Scientist: The target is coenzyme PQQ synthesis protein D from Bacillota: MKIKDGFLLKEIEGDCVVIPVGENLVDFNSMIVLNKTGMFLWKELGEDKSEEQLIEAVVNEYEDVDEETARRDVEEFVKILREKDLVV

The starting nanobody, numbered sequentially along its chain, is: QWQLVESGGGLVQAGGSLRLSCTASGFTVSSYYMAWYRQTAGNEREWVAFIDTGGSTDYAKSVKGRFTISRDNAKNTVYLQMNSLKPEDTAVYYCATSSGYSPFIRIFDYWGQGTPVTVSS

Co-folded model of the target and the binder:
């Protein structure tokens, strides 16, 4: 899976706002806010990645996060990305 | 069907206080993440505060210690108590809710019409 083209990231005080551009500007009616880990994963999805690769990326980046917590949280993240049609 | 209606905005002098209200219809405020945003002319909407389903709250650094978000489930209403107001708090204030949440991403799909707040020096 990979994030669709047509979004920019803007960092605001430790959070990140996703800004639609081009065709997404007309179709997108929501405000997307990412925390630091969400921004990390969003940037990882600039290239095609599997859900398992995302889980591994979280566990490697945040050494004090257990795999079960990372798996649950990444699965919820990916579920939202698919439901909102943000990934290809 | 889902609606959010903000009220309580107005003109106030610096150092003053206002309480904003956001009344929801079509859903129960305690079942969803509720947030306040604000927007100054020519700028993007800026997050101010949120309250989660369990009642935990968080605030933007610029308002922490001055603003308090709260919830009255019997009235299906969320409040923003704004104390020690400054001219830079002048904005249109929006109530918003998210239909989906994870610890990493919040998507705010539903917004009120906004209530204007002007803080004069």
């Amino acid at each position: 899976m990979k994030i669709k083209d047509g979004f920019l990231l803007k960092e605001i005080e430790g959070d990140c706002v996703v800004i639609p551009v081009g065709e997404n500007l007309v179709d997108f009616n929501s405000m997307i806010v990412l925390n630091k880990t969400g921004m990390f994963l969003w940037k990882e999805l600039g290239e095609d990645k599997s859900e398992e690769q995302l889980i591994e990326a979280v566990v490697n980046e945040y050494e004090d996060v257990d795999e079960e917590t990372a798996r649950r949280d990444v699965e919820e993240f990916v579920k939202i990305l698919r439901e909102k049609d943000l990934v290809v | 069907q889902w609606q959010l209606v903000e009220s309580g905005g107005g003109l106030v002098q610096a150092g003053g206080s206002l309480r904003l209200s956001c009344t929801a219809s079509g859903f129960t405020v305690s079942s969803y993440y509720m947030a306040w945003y604000r927007q100054t002319a020519g700028n993007e909407r800026e997050w101010v505060a949120f309250i989660d389903t369990g009642g935990s709250t968080d605030y933007a650094k610029s308002v922490k210690g001055r603003f308090t978000i709260s919830r009255d489930n019997a009235k299906n209403t969320v409040y923003l108590q704004m104390n020690s107001l400054k001219p830079e708090d002048t904005a249109v204030y929006y109530c918003a809710t998210s239909s989906g949440y994870s610890p990493f991403i919040r998507i705010f799909d539903y917004w009120g019409q906004g209530t204007p707040v002007t803080v004069s020096s």

Colleague: All structures and binding effects here are computed predictions, not measurements.

Scientist: The first step makes S31->D and F104->Y in the binder. S31, in CDR1, has no stable target contact. F104, in CDR3, forms a backbone hydrogen bond with target N35 and rests against T37, G38, L41, D73, V74 and F77. What happens?

Colleague: Predicted binding is essentially unchanged, so the starting design remains the incumbent, the best so far and the basis for the next step. D31 finds no steady partner and Y104 keeps the phenylalanine's contacts, though binder I107 loses touch with target I32.

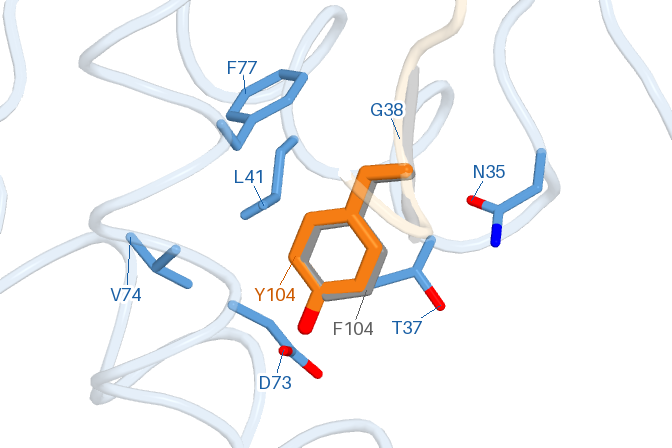
F104->Y, with the old side chain gray, the new one orange, and target residues including N35, L41 and F77 blue. These views use one predicted model apiece and draw its polar contacts as dashes; the description keeps to bonds found in a majority of the models.

Scientist: What about F104->L, at that same largely helical patch?

Colleague: It is predicted to be tolerated, without gain. Leucine keeps the backbone bond and the packing on target T37, G38, D73 and F77, but not L41 or V74. An aromatic ring seems dispensable here.

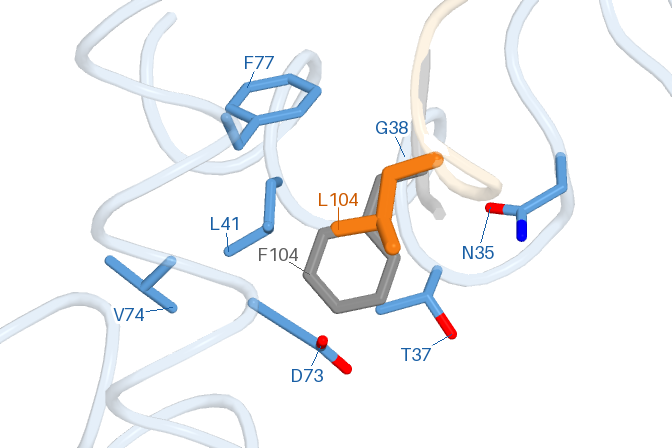
F104->L beside target T37, L41, V74 and F77.

Scientist: And F104->Y by itself?

Colleague: Predicted affinity stays about level, and F104 stays. Tyrosine touches the same target residues, and its added hydroxyl apparently contributes little.

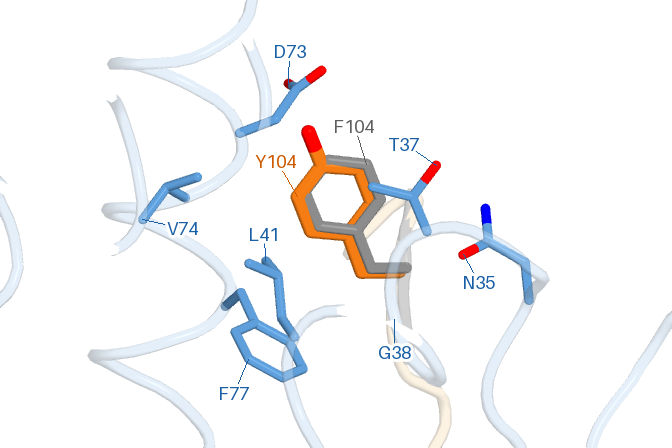
F104->Y beside target N35, D73 and F77.

Scientist: Next come S99->G and F104->R. Binder S99, also in CDR3, hydrogen-bonds to target K84.

Colleague: The pair is predicted to diminish binding, and no reliable bound structure emerges. Glycine removes a hydroxyl and may loosen the loop, while arginine may be too long for the patch. Either could be responsible.

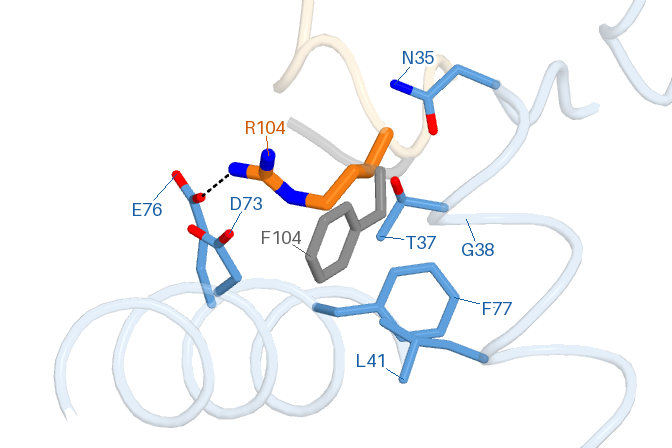
F104->R beside target T37, D73, E76 and F77.

Scientist: Binder R106 pairs its backbone with that of target V33. How does R106->W fare?

Colleague: Predicted binding is about the same, so it is not kept. Tryptophan preserves the backbone bond and adds packing against target V33 and N35. The main chain probably matters more than the side chain in this pose.

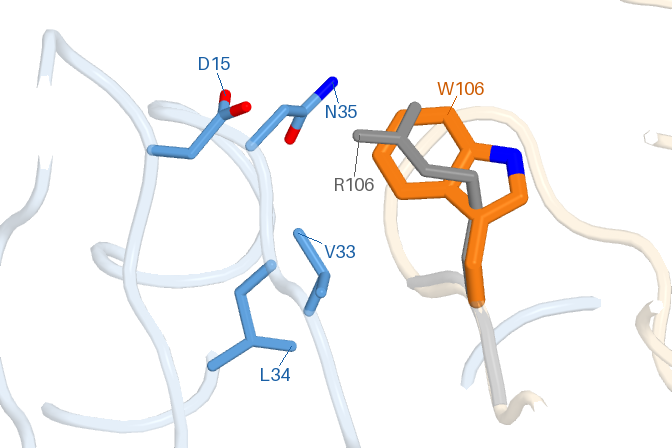
R106->W beside target V33, L34 and N35.

Scientist: Binder D109, late in CDR3, forms a salt bridge with target K84. What does D109->W do?

Colleague: It gives a poorer predicted binder, whose position on the target is uncertain. Tryptophan cannot pair with the lysine's positive charge, and its bulk may also be hard to accommodate.

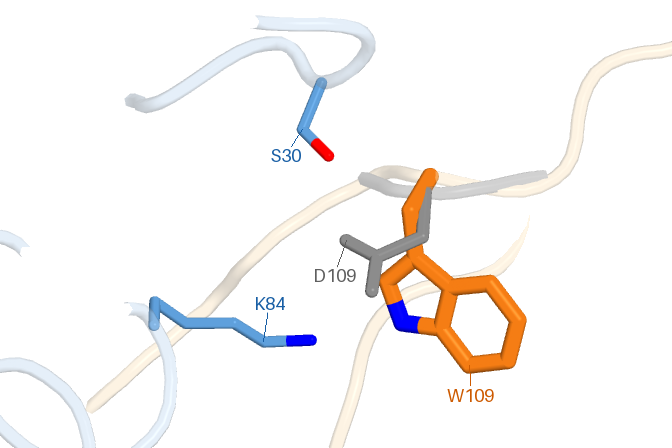
D109->W, laid onto the earlier design's pose, near target S30 and K84.

Scientist: And D109->H, opposite the same lysine?

Colleague: Predicted affinity decreases, again without a dependable pose. Histidine is smaller than tryptophan and mostly neutral, so the shared loss of negative charge is a plausible explanation for both results.

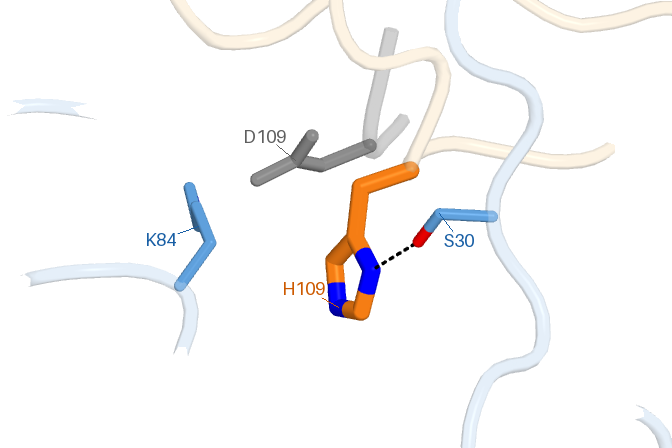
D109->H near target S30 and K84.

Scientist: Now Y101->R with R106->K. Binder Y101, in CDR3, only grazes target I80, and R106 has its backbone bond to target V33.

Colleague: Together they are predicted to be tolerated, and the incumbent stands. R101 still just brushes I80, and K106 retains the backbone bond, so the interface appears little disturbed.

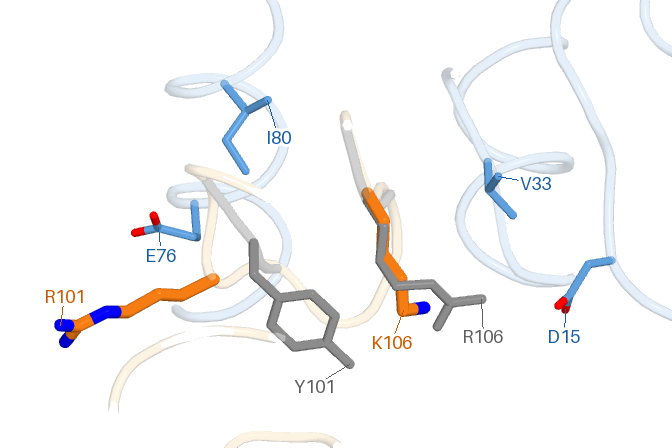
Y101->R and R106->K with target D15, V33, E76 and I80.

Scientist: Binder I107 nestles against target I32, I80 and K84. What follows from I107->M?

Colleague: Predicted binding is reduced. The complex is too uncertain to read contacts from. Since both residues are hydrophobic, shape may be the issue, with branched isoleucine fitting between the target's strand and helix better than flexible methionine.

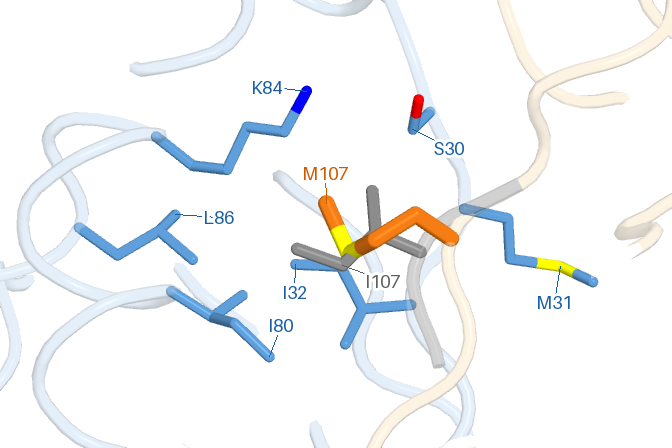
I107->M among target I32, I80 and K84.

Scientist: The next step combines I105->V and D109->G. Binder I105 lies against target I32, L34, F77 and I80, while D109 pairs with target K84.

Colleague: This is predicted to be damaging, and it yields no trustworthy pose. Valine may underfill the hydrophobic site, and glycine removes the charge while adding flexibility. Their effects cannot be separated.

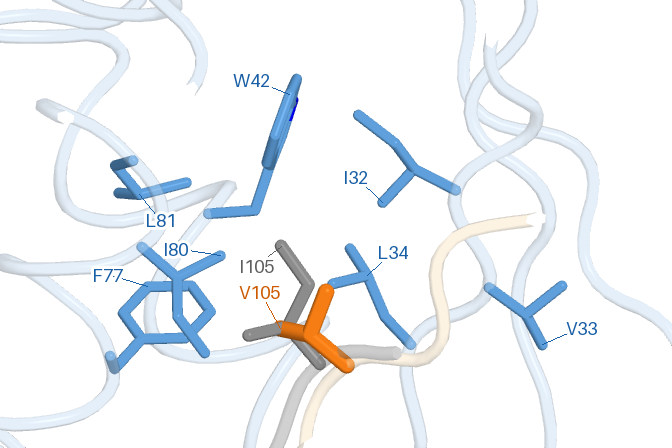
I105->V among target I32, L34, F77 and I80.

Scientist: In CDR2, binder D52 makes no lasting contact with the target. What about D52->S?

Colleague: It is predicted to boost binding greatly, and this design becomes the incumbent. The pose shifts, and S52 hydrogen-bonds to target E13. Binder Y33 gains a hydrogen bond to target D15 and packing on D15 and V17, while binder W111 leaves target M31. The aspartate was probably repelled by this acidic stretch, whereas a small hydrogen-bond donor lets CDR1 and CDR2 settle against it.

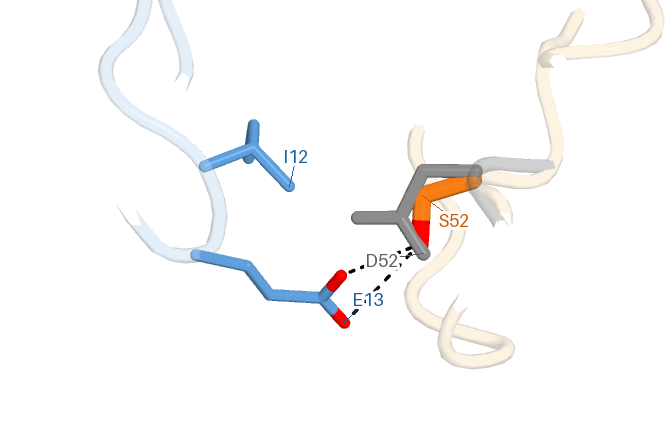
D52->S, with the old binder laid onto the new pose, near target I12 and E13.

Scientist: With S52 carried forward, next are G54->K and F108->W. Binder G54 skims target E13. F108 makes backbone hydrogen bonds with target S30 and M31 and leans on M31 and V33.

Colleague: Predicted affinity decreases sharply, and the binder cannot be placed with confidence. The larger indole might disrupt the backbone pairing, or lysine might strain a CDR2 turn suited to glycine. Neither replacement is tried alone.

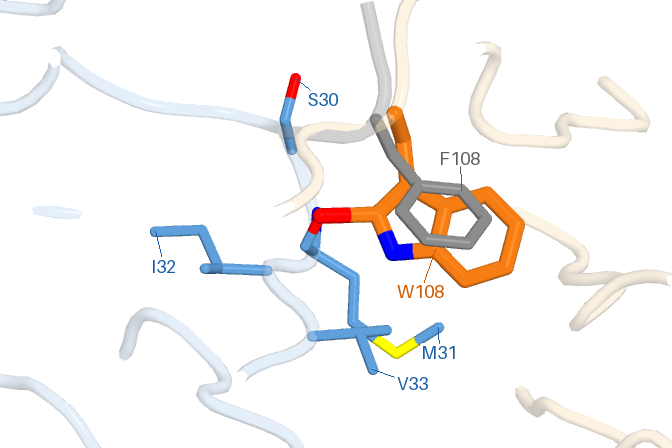
F108->W beside target S30, M31 and V33.

Scientist: Then Y101->L with F104->H. In this pose binder Y101 lightly touches target E76, and F104 has its backbone bond to target N35 and contacts T37, D73, E76 and F77.

Colleague: Predicted binding is improved, and both replacements enter the incumbent. L101 remains marginal to the interface. H104 keeps the backbone bond, adds hydrogen bonds to target N35 and D73, and sits against N35, T37 and D73. A polar ring plausibly suits these polar neighbours, though histidine's share of the gain is not isolated. The salt bridge from binder D109 to target K84 disappears, so it seems unnecessary in this design.

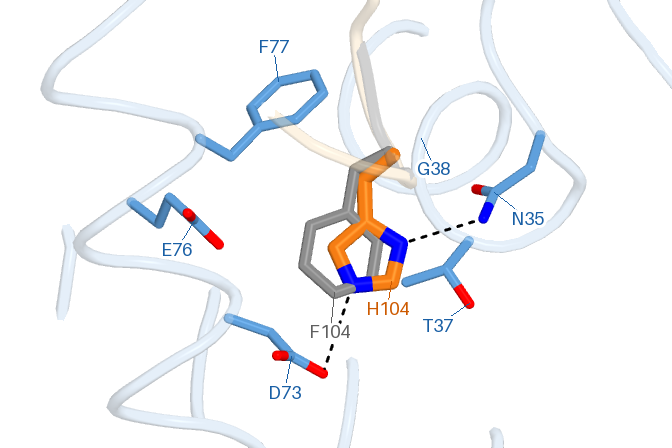
F104->H beside target N35, T37 and D73.

Scientist: From there, what about L101->R and I105->W? Binder L101 grazes target E76, and I105 sits among target I32, L34, F77 and I80.

Colleague: That variant is a poorer predicted binder. R101 has no steady contact. W105 keeps F77 and I80 but trades the strand residues I32 and L34 for D73 and E76 on the target helix, and binder Y37 loses its packing on target M31. Tryptophan may be too large for the isoleucine's niche, although arginine could contribute.

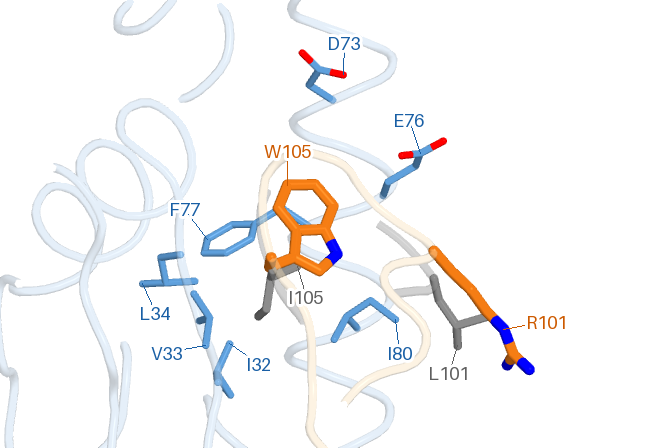
I105->W and L101->R with target I32, L34, E76, F77 and I80.

Scientist: Binder Y33, in CDR1, hydrogen-bonds to target D15 and lies against D15, V17, M31 and V33. What does Y33->M do?

Colleague: It is predicted to be very damaging. Methionine still reaches V17 and M31 but loses D15 and V33. The site appears to use both parts of tyrosine, the ring for hydrophobic surface and the hydroxyl for the aspartate.

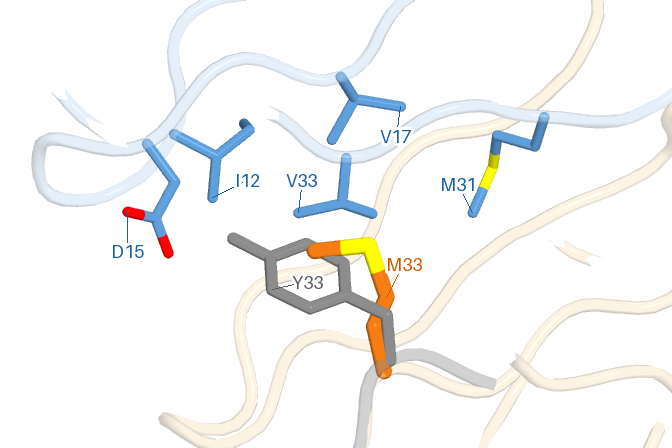
Y33->M beside target D15, V17, M31 and V33.

Scientist: Binder S52 hydrogen-bonds to target E13. How about S52->N?

Colleague: Predicted binding is greatly reduced. Asparagine loses that bond and merely brushes target I12, while binder Y33 comes away from target V17 and M31. Being neutral and polar is apparently not enough. Asparagine and aspartate are similar in size, so serine's compactness probably matters too.

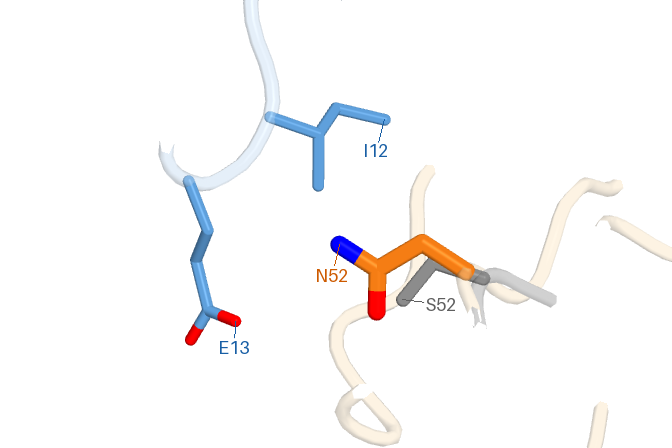
S52->N near target I12 and E13.

Scientist: Now H104->D and R106->E. Binder H104 hydrogen-bonds to target N35 and D73 and touches T37, while R106 has both packing and a backbone bond with target V33.

Colleague: They are predicted to diminish binding strongly. D104 keeps its bonds to N35 but puts a negative charge beside target D73, and E106 keeps the backbone bond but loses the packing. Binder D109 regains its bridge to target K84 and binder Y37 meets target S30, without making up the loss. Charge repulsion is a likely cause, though either replacement may contribute.

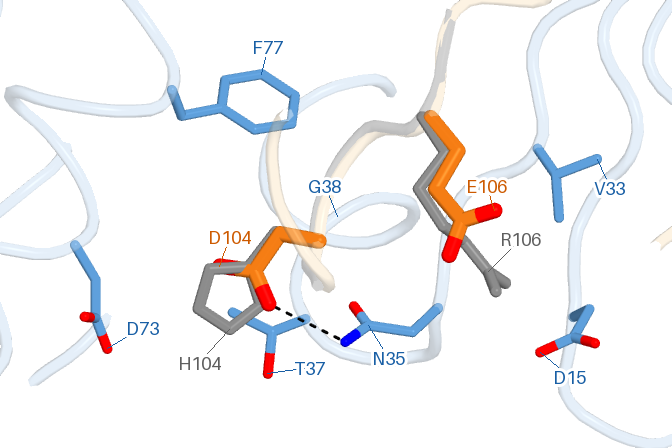
H104->D and R106->E with target D15, V33, N35 and D73.

Scientist: What about G54->D with R106->K? Binder G54 just reaches target E13, and R106 holds target V33 as before.

Colleague: The result is a far poorer predicted binder. D54 lies close to the like-charged E13, and binder S52 and S56 both lose their hydrogen bonds to that glutamate. K106 keeps only the backbone bond, and binder E44 parts from target V26. R106->K is tolerated in an earlier pair, albeit before the pose shift, so repulsion from D54 is the likelier cause.

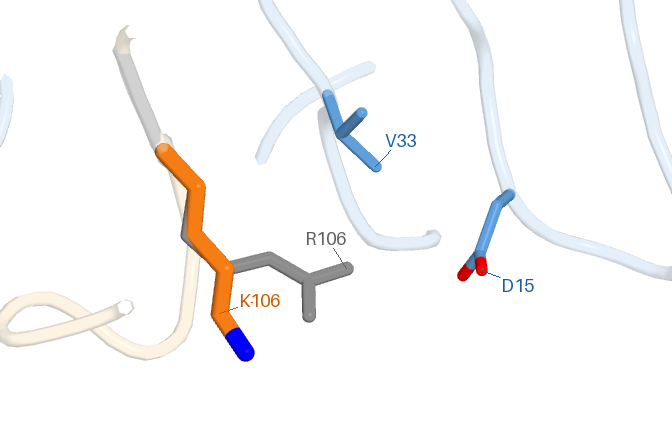
R106->K near target D15 and V33.

Scientist: Which design is best overall?

Colleague: The incumbent carrying D52->S, Y101->L and F104->H. It is a far better predicted binder than the start, with a confidently modelled interface: QWQLVESGGGLVQAGGSLRLSCTASGFTVSSYYMAWYRQTAGNEREWVAFISTGGSTDYAKSVKGRFTISRDNAKNTVYLQMNSLKPEDTAVYYCATSSGLSPHIRIFDYWGQGTPVTVSS

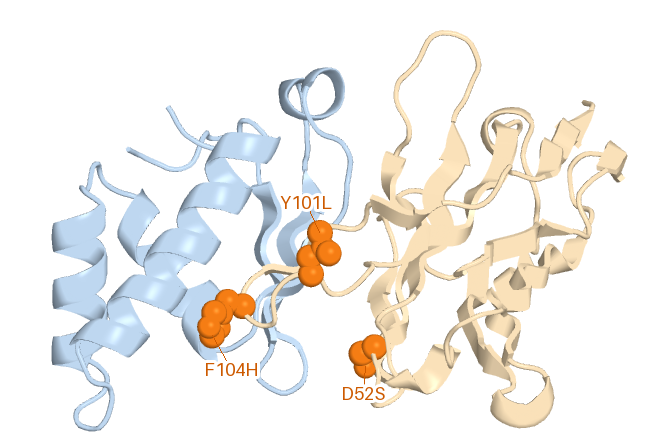
The final complex, with the target pale blue, the binder pale orange, and side chains that differ from the start as orange spheres.

Scientist: So what does this target want from a binder?

Colleague: The predictions favor a CDR3 whose backbone at 104, 106 and 108 pairs with target N35, V33 and M31. Between those positions, isoleucines at 105 and 107 suit the hydrophobic surface around target I32 and I80. Position 104 accepts phenylalanine, tyrosine or leucine in the starting design, while the best design has histidine bonding to target N35 and D73. Binder position 101 is peripheral.

They also favor hydroxyl groups facing the target's acidic stretch, with small serines at binder 52 and 56 for target E13 and tyrosine at 33 for target D15. Around these, binder Y37, F50 and F108 cover target M31, and binder D58 forms a salt bridge with target K10.

They disfavor acidic side chains near target E13 or D73, asparagine at binder 52, and methionine at 33 or 107. Tryptophan at 105 or 108 is suspect, though seen only in paired replacements. Binder D109 is safest kept, since every variant replacing it in the starting design has reduced predicted binding, even though the best design does without its salt bridge.